# A nanobody on the helices of a tetratricopeptide repeat protein

The surface this nanobody covers runs from the target's N terminus across several short helices and their connecting loops, mixing hydrophobic patches with charged side chains. The target is a tetratricopeptide repeat protein from a Gammaproteobacteria bacterium. All structures and binding outcomes here are computed, not measured.

Target sequence: MANINSLTRMLERGQDSALLRFGLACAYLKEKPQDYQASLIQHLEQCLHLDPNYTAAYTMLAKAQIDQEAVSDAKRTLTAGIARASAQKDLQAEKTMAVFLKRISH

Starting nanobody: EVQLVESGGGLVQPGGSLRLSCAASDYISRFAVLGWYRQAPGKGREFVAAINDRDDTLYADSVKGRFTISRDNSKNTVYLQMNSLRAEDTAVYYCAAFSFYASSPDYWGQGTQVTVSS

Modelled complex:
Amino acid sequence: MANINSLTRMLERGQDSALLRFGLACAYLKEKPQDYQASLIQHLEQCLHLDPNYTAAYTMLAKAQIDQEAVSDAKRTLTAGIARASAQKDLQAEKTMAVFLKRISH
Amino acid sequence: EVQLVESGGGLVQPGGSLRLSCAASDYISRFAVLGWYRQAPGKGREFVAAINDRDDTLYADSVKGRFTISRDNSKNTVYLQMNSLRAEDTAVYYCAAFSFYASSPDYWGQGTQVTVSS
Repeated sequence: MANINSLTRMLERGQDSALLRFGLACAYLKEKPQDYQASLIQHLEQCLHLDPNYTAAYTMLAKAQIDQEAVSDAKRTLTAGIARASAQKDLQAEKTMAVFLKRISH
Repeated sequence: EVQLVESGGGLVQPGGSLRLSCAASDYISRFAVLGWYRQAPGKGREFVAAINDRDDTLYADSVKGRFTISRDNSKNTVYLQMNSLRAEDTAVYYCAAFSFYASSPDYWGQGTQVTVSS
């Protein structure tokens, strides 16, 4: 997607959406400005606030939380994501998150 | 391996319309995000539009209100309807796909030329 500056301008113009927040998260992961991890987590949390069924955002958020040593948060994120993927019958996403959750629980 | 093949480019007058298609060699439902990018001569590749697996859309400011991204999972195809074309829309247009966990496009098409000229 576009860079952080362009996506931030879209956000400032009132285009706040789950896809825009996911795009911002992707841009932060690519550009990695100083202390980007807090912004990455904030945008992913808002993505899921706007659309709790945004399955791709759960795994990305959990990985970001693990990188910040917030393992309890990551477990809650994956547990919520598994429930949402199951309700949507997204078997691949459900399986992927379940494997991730199992790995960080040992 | 996934292949993306764009089509529908061509020469069009200012104010005209074109519809681009991007056919995938695999189910497009497996991708978290599908998008269109463009590259004008001597410039970097820039974002045009994106659509996710929930049909949410996002547009660059320069095309919002003129371009519409859509998809048809049954045909494994993503579309870009381009209306009210301007000379500055002249570029090679690329289809791109994000794998489920990718933060950037994993797959790119080879591009289709769009030329807006009198």

Numbering runs sequentially along each chain, without an antibody scheme. Each variant is built on, and compared with, the working design, meaning the best so far. Replacements are always in the binder.

## CDR2 and CDR3 on the helices

Binder Leu58 in CDR2 rests on target Met10, Leu19 and Leu20, and Phe100 in CDR3 on target Ala56. Is Leu58→Ile + Phe100→Val likely to harm binding?

Result: Yes, likely very harmful. No reliable pose emerges. Both new side chains branch close to the backbone and may fit poorly, but either could be responsible.

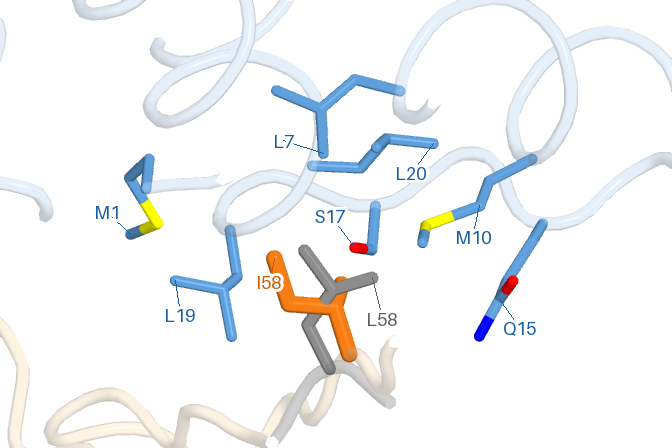
Leu58→Ile near target Met10, Leu19 and Leu20, with the old side chain gray, the new one orange and target residues blue. The close-ups each come from a single predicted structure, whose polar contacts are dashed; some don't hold up in repeat predictions, and the text doesn't count them.

Binder Tyr59 in CDR2 grazes target Met10 and Gln15, while Phe98 in CDR3 lies against target Met1. Would Tyr59→Phe + Phe98→Trp give a stronger or weaker binder?

Result: Stronger, by prediction, and this becomes the working design. Phe59 makes a backbone hydrogen bond to target Gln15, and Trp98 keeps the Met1 contact. The larger ring may cover the methionine better, though the credit cannot be divided.

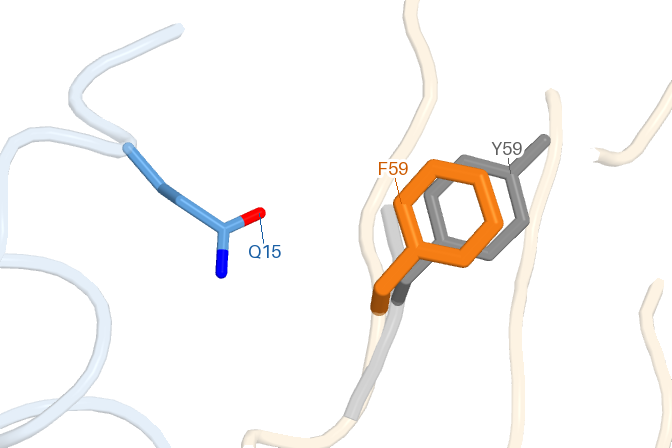
Tyr59→Phe beside target Gln15.

In CDR3, Phe100 touches target Ala56, and Ser104 has no lasting partner. What would Phe100→Arg + Ser104→Glu do to target engagement?

Result: Probably stronger engagement, so both carry forward. Arg100 forms a salt bridge with target Asp90, and Glu104 lies along target Lys30 and forms another. The loop plausibly benefits from meeting opposite charges on both sides.

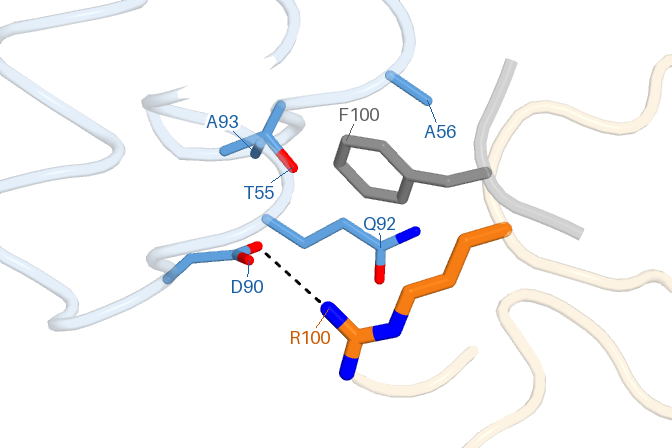
Phe100→Arg near target Ala56, Asp90 and Gln92.

## Around the target's N-terminal region

In CDR2, Ala50 brushes target Met1 and Leu19, and Phe59 has its backbone bond to target Gln15. Would Ala50→Leu + Phe59→Asp be a step backward?

Result: Yes, predicted binding worsens sharply. Leu50 gains no real packing, Asp59 loses the hydrogen bond, and the nanobody shifts. New contacts form with target Phe22 and Tyr54, but framework Phe47 leaves target Met1 and Asp61 loses its salt bridge to target Arg9. Added bulk or added charge may be unseating this side.

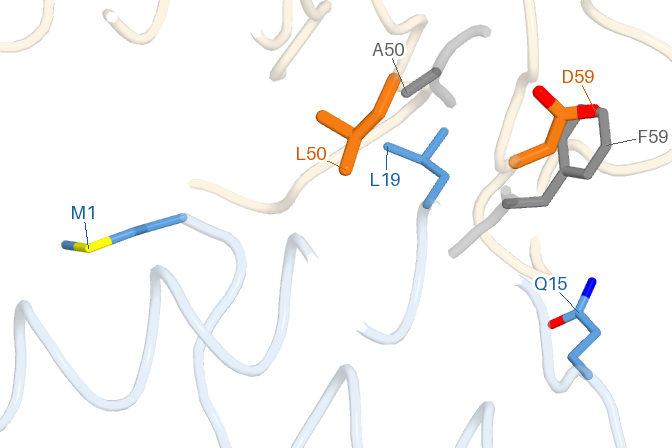
Ala50→Leu + Phe59→Asp near target Met1, Gln15 and Leu19.

In CDR3, Trp98 covers target Met1, and Ala102 just reaches target Phe22. Is Trp98→Met + Ala102→Ile predicted to strengthen or weaken binding?

Result: Predicted to weaken it greatly. Met98 finds no stable contact, and Ile102 presses on target Gly23. Binder Tyr101 gains target Cys26, but Ser103 loses it and the Arg100 salt bridge breaks. Losing the ring or crowding position 102 may displace the loop.

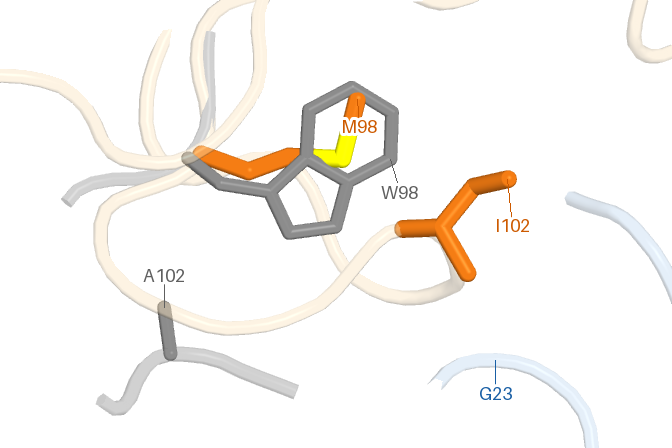
Trp98→Met + Ala102→Ile, with target Gly23 drawn and the old binder laid onto the new pose.

## Charges and packing in CDR2

Binder Arg54 in CDR2 lies against target Asn53 and Asp51, forming a salt bridge with the latter, while Arg100 pairs with target Asp90. Is Arg54→Glu + Arg100→Phe likely to be harmful?

Result: Yes, likely severely so, with no dependable pose. The variant removes both arginines that paired with aspartates, and Glu54 would presumably repel target Asp51.

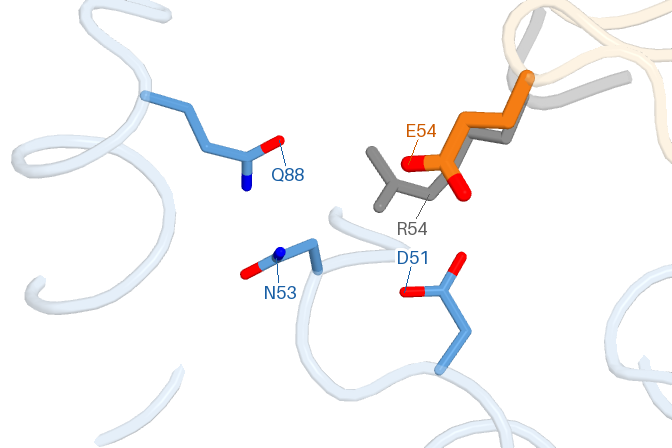
Arg54→Glu, laid onto the earlier pose, near target Asp51, Asn53 and Gln88.

Binder Thr57 skims target Gln15, Ser17 and Leu19, while Leu58 nestles among target Met10, Gln15, Leu19 and Leu20. With Thr57→Ile + Leu58→Trp, would you expect a stronger or weaker binder?

Result: Much weaker in the model, which cannot place it with confidence. Tryptophan may be too large for a site that leucine fills, though Ile57 could contribute.

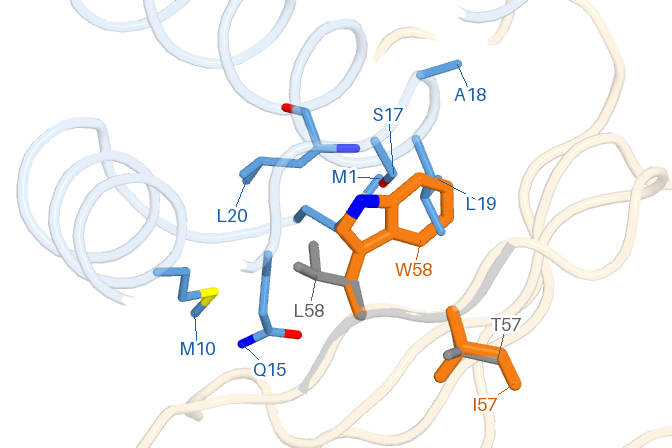
Thr57→Ile + Leu58→Trp, laid onto the earlier pose, near target Met10, Gln15, Leu19 and Leu20.

## CDR3 and its neighbors

Binder Val33 in CDR1 now contacts target Leu19, and Tyr101 in CDR3 sits on target Ala56 and Ala93. How would Val33→Ile + Tyr101→Trp affect engagement?

Result: Probably stronger engagement, and the pair joins the working design. Ile33 reaches target Phe22 as well as Leu19. Trp101 spreads over target Thr55, Ala56, Thr59, Ala93 and Thr96, whose small side chains seem to leave room for a broad ring.

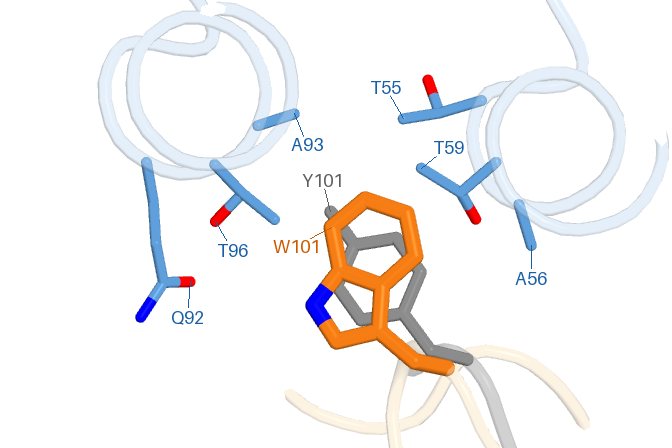
Tyr101→Trp among target Thr55, Ala56, Thr59, Ala93 and Thr96.

Binder Asp56 in CDR2 leans on target Leu19, close to the like charge of target Asp51, and Glu104 pairs with target Lys30. Would Asp56→Gly + Glu104→Met set the binder back?

Result: Yes, modelled binding worsens. Gly56 hardly reaches Leu19, and Met104 has no consistent partner. Any relief from repulsion appears outweighed by the lost packing and salt bridge.

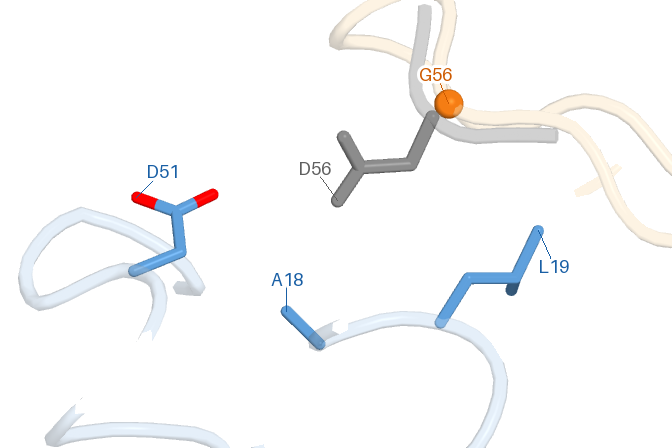
Asp56→Gly near target Ala18, Leu19 and Asp51.

Binder Thr57 lightly touches target Ser17 and Leu19, as Ala102 does target Phe22. Should Thr57→Gln + Ala102→Phe strengthen or weaken binding?

Result: Predicted to weaken it substantially. Gln57 stays peripheral, while Phe102 meets target Leu19, Phe22 and Gly23, and Trp101 gains target Met60. However, binder Ile33 loses Phe22, and Phe47 loses target Met1 and Ala2. As with isoleucine, bulk at 102 may pry other contacts apart.

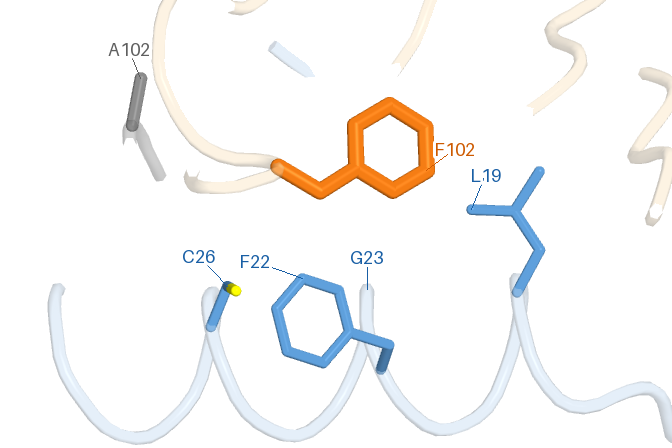
Ala102→Phe near target Leu19, Phe22 and Gly23, with the old binder laid onto the new pose.

Binder Asp56 rests on target Leu19, while Arg100 bridges to target Asp90 and now also hydrogen-bonds to target Gln92. Is Asp56→Ser + Arg100→Phe likely to hurt binding?

Result: Yes, likely harmful. Ser56 only grazes target Ser17 and Leu19, Phe100 only grazes target Ala56, and Trp101 slips off target Thr55. Phenylalanine cannot supply arginine's polar bonds, which may explain part of the decline.

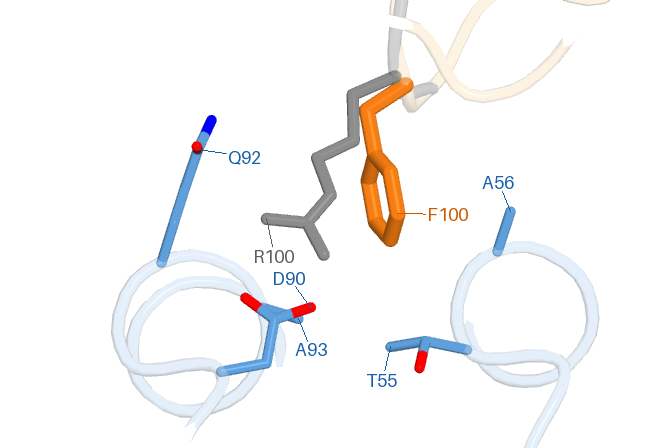
Arg100→Phe near target Ala56, Asp90 and Gln92.

Binder Asp56 again starts against target Leu19, with Trp101 across the target's alanine and threonine patch. Would Asp56→Ser + Trp101→Asn make a stronger or weaker binder?

Result: Weaker, the model predicts. Ser56 again makes only glancing contact, and Asn101 retains just target Thr59. A small polar side chain probably leaves too much of the patch uncovered.

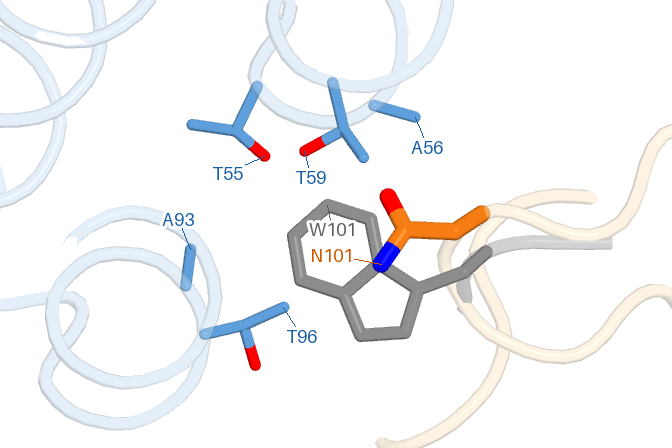
Trp101→Asn among target Thr55, Ala56, Thr59, Ala93 and Thr96.

Binder Ile33 contacts target Leu19 and Phe22, and Arg100 holds target Asp90 and Gln92. What follows for engagement from Ile33→Val + Arg100→Phe, which restores both starting residues?

Result: Probably far weaker engagement. Val33 touches target Met1, Leu19 and Phe22, and Phe100 settles on target Thr55, Ala56 and Ala93. Yet the polar bonds at 100 vanish, Trp101 loses Thr55, and binder Asp61 parts from target Arg9. The new packing seems a poor substitute.

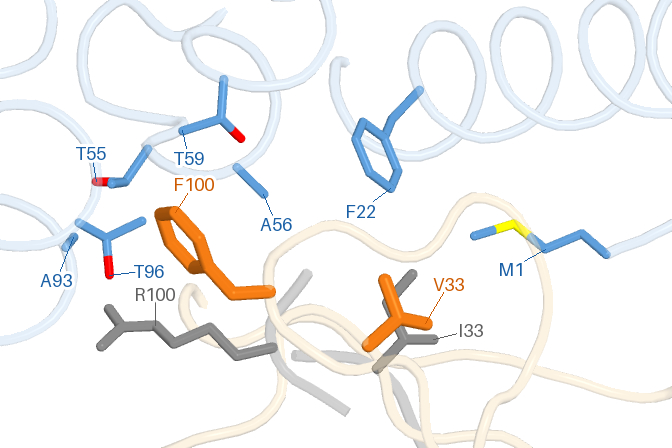
Ile33→Val + Arg100→Phe near target Met1, Phe22, Thr55, Ala56 and Ala93.

## Beside the target's Asp51 and Leu19

Binder Arg54 pairs with target Asp51, and Leu58 occupies the patch around target Leu19 and Leu20. Would Arg54→Tyr + Leu58→Asp be a step backward?

Result: Yes, a large predicted one, leaving no trustworthy pose. Tyrosine cannot form the salt bridge, and aspartate would put a charge on a mostly hydrophobic surface. Either might be enough.

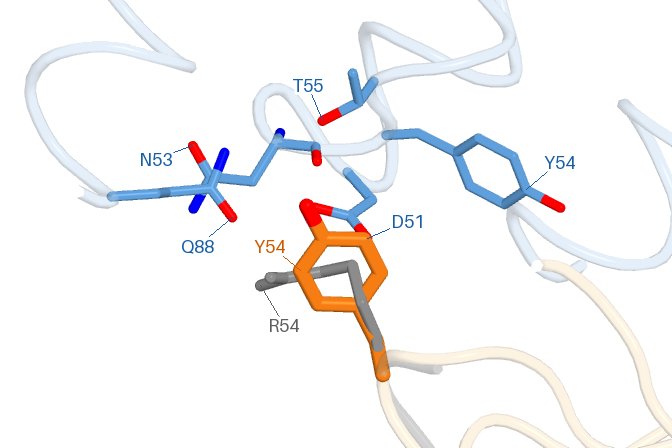
Arg54→Tyr, laid onto the earlier pose, near target Asp51, Asn53 and Tyr54.

Binder Asp56 sits on target Leu19 near Asp51, and Glu104 both packs and pairs with target Lys30. Is Asp56→Tyr + Glu104→Asp predicted to strengthen or weaken binding?

Result: Predicted to weaken it markedly. Tyr56 contacts target Ala18, Leu19 and Asp51. The shorter Asp104 keeps the salt bridge but loses the packing, and Trp101 leaves target Thr55. These changes do not readily explain so large a drop.

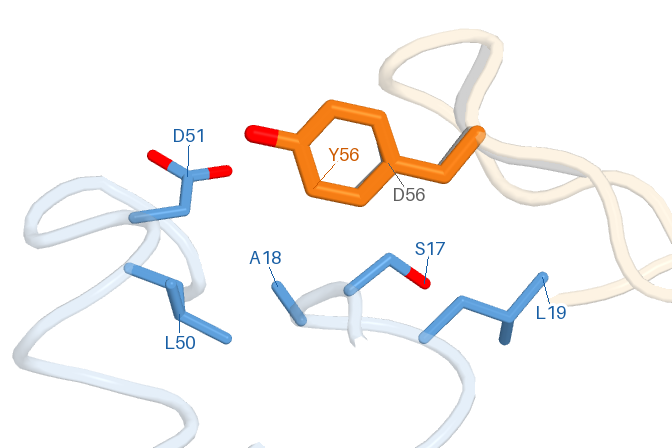
Asp56→Tyr near target Ala18, Leu19 and Asp51.

Binder Ile33 lies on target Leu19 and Phe22, and Arg54 on target Asp51 and Asn53. Is Ile33→Lys + Arg54→Leu likely to damage binding?

Result: Yes, likely badly, and no convincing pose is found. Lysine would bring charge to a hydrophobic contact, while leucine removes it from a salt bridge, so both are plausible causes.

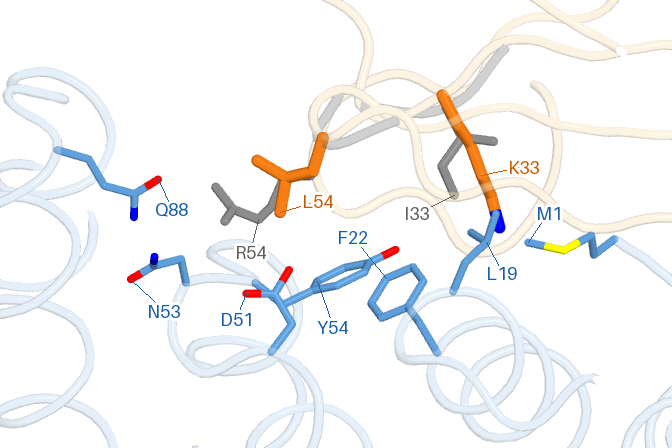
Ile33→Lys + Arg54→Leu, laid onto the earlier pose, near target Leu19, Phe22 and Asp51.

In CDR2, Ile51 only brushes target Leu19, while Asp56 packs against it. Would you call Ile51→Phe + Asp56→Phe a stronger or weaker binder?

Result: Weaker, as computed. Phe51 remains at the margin, and Phe56 meets target Ala18, Leu19 and Asp51. The contacts offer no clear reason for the loss.

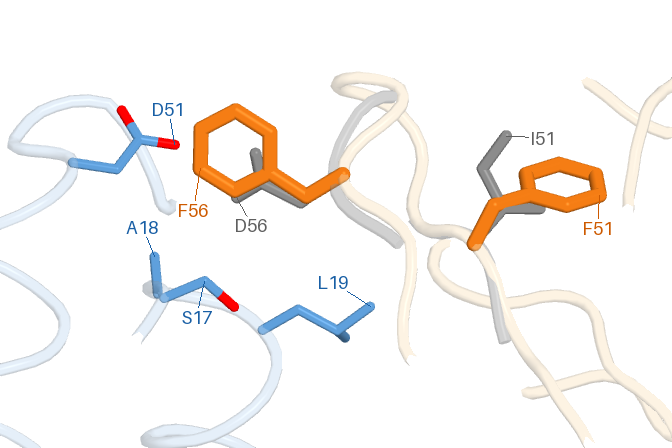
Ile51→Phe + Asp56→Phe near target Ala18, Leu19 and Asp51.

## The whole interface

The best design carries Val33→Ile + Tyr59→Phe + Phe98→Trp + Phe100→Arg + Tyr101→Trp + Ser104→Glu. It has a confidently modelled interface and is predicted to bind far better than the start.

Final nanobody: EVQLVESGGGLVQPGGSLRLSCAASDYISRFAILGWYRQAPGKGREFVAAINDRDDTLFADSVKGRFTISRDNSKNTVYLQMNSLRAEDTAVYYCAAWSRWASEPDYWGQGTQVTVSS

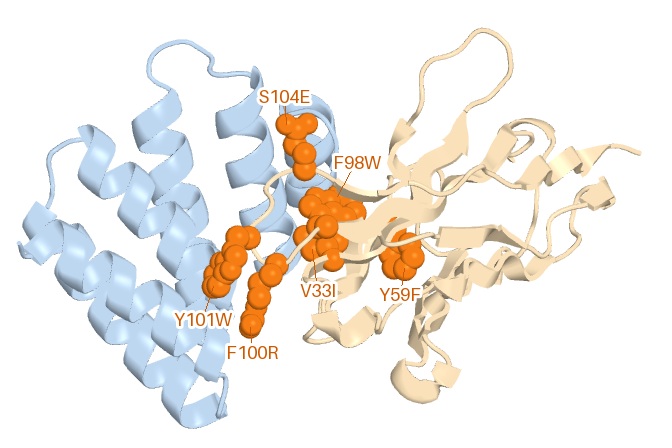
The final complex, with the target pale blue, the binder pale orange and side chains that differ from the start as orange spheres.

Because replacements came in pairs, preferences at single positions are inferences. The predictions favor hydrophobic cover for the target's N-terminal region: binder Trp98 and framework Tyr37 and Phe47 on target Met1, Ile33 on target Leu19 and Phe22, and Leu58 on target Met10, Leu19 and Leu20. Binder Phe59 adds a backbone bond to target Gln15, and Trp101 supplies a broad ring for the alanine and threonine patch.

They also favor matched charges: binder Arg54 with target Asp51, Arg100 with target Asp90, Glu104 with target Lys30, and Asp61 with target Arg9 and Arg13.

The predictions argue against bulk at binder position 102 and new charge on the hydrophobic patches. Every variant that replaces binder Arg54 or Leu58 loses its reliable pose. Even binder Asp56 seems best kept despite the like charge nearby, since every variant replacing it, with something smaller or larger, is predicted to bind less well.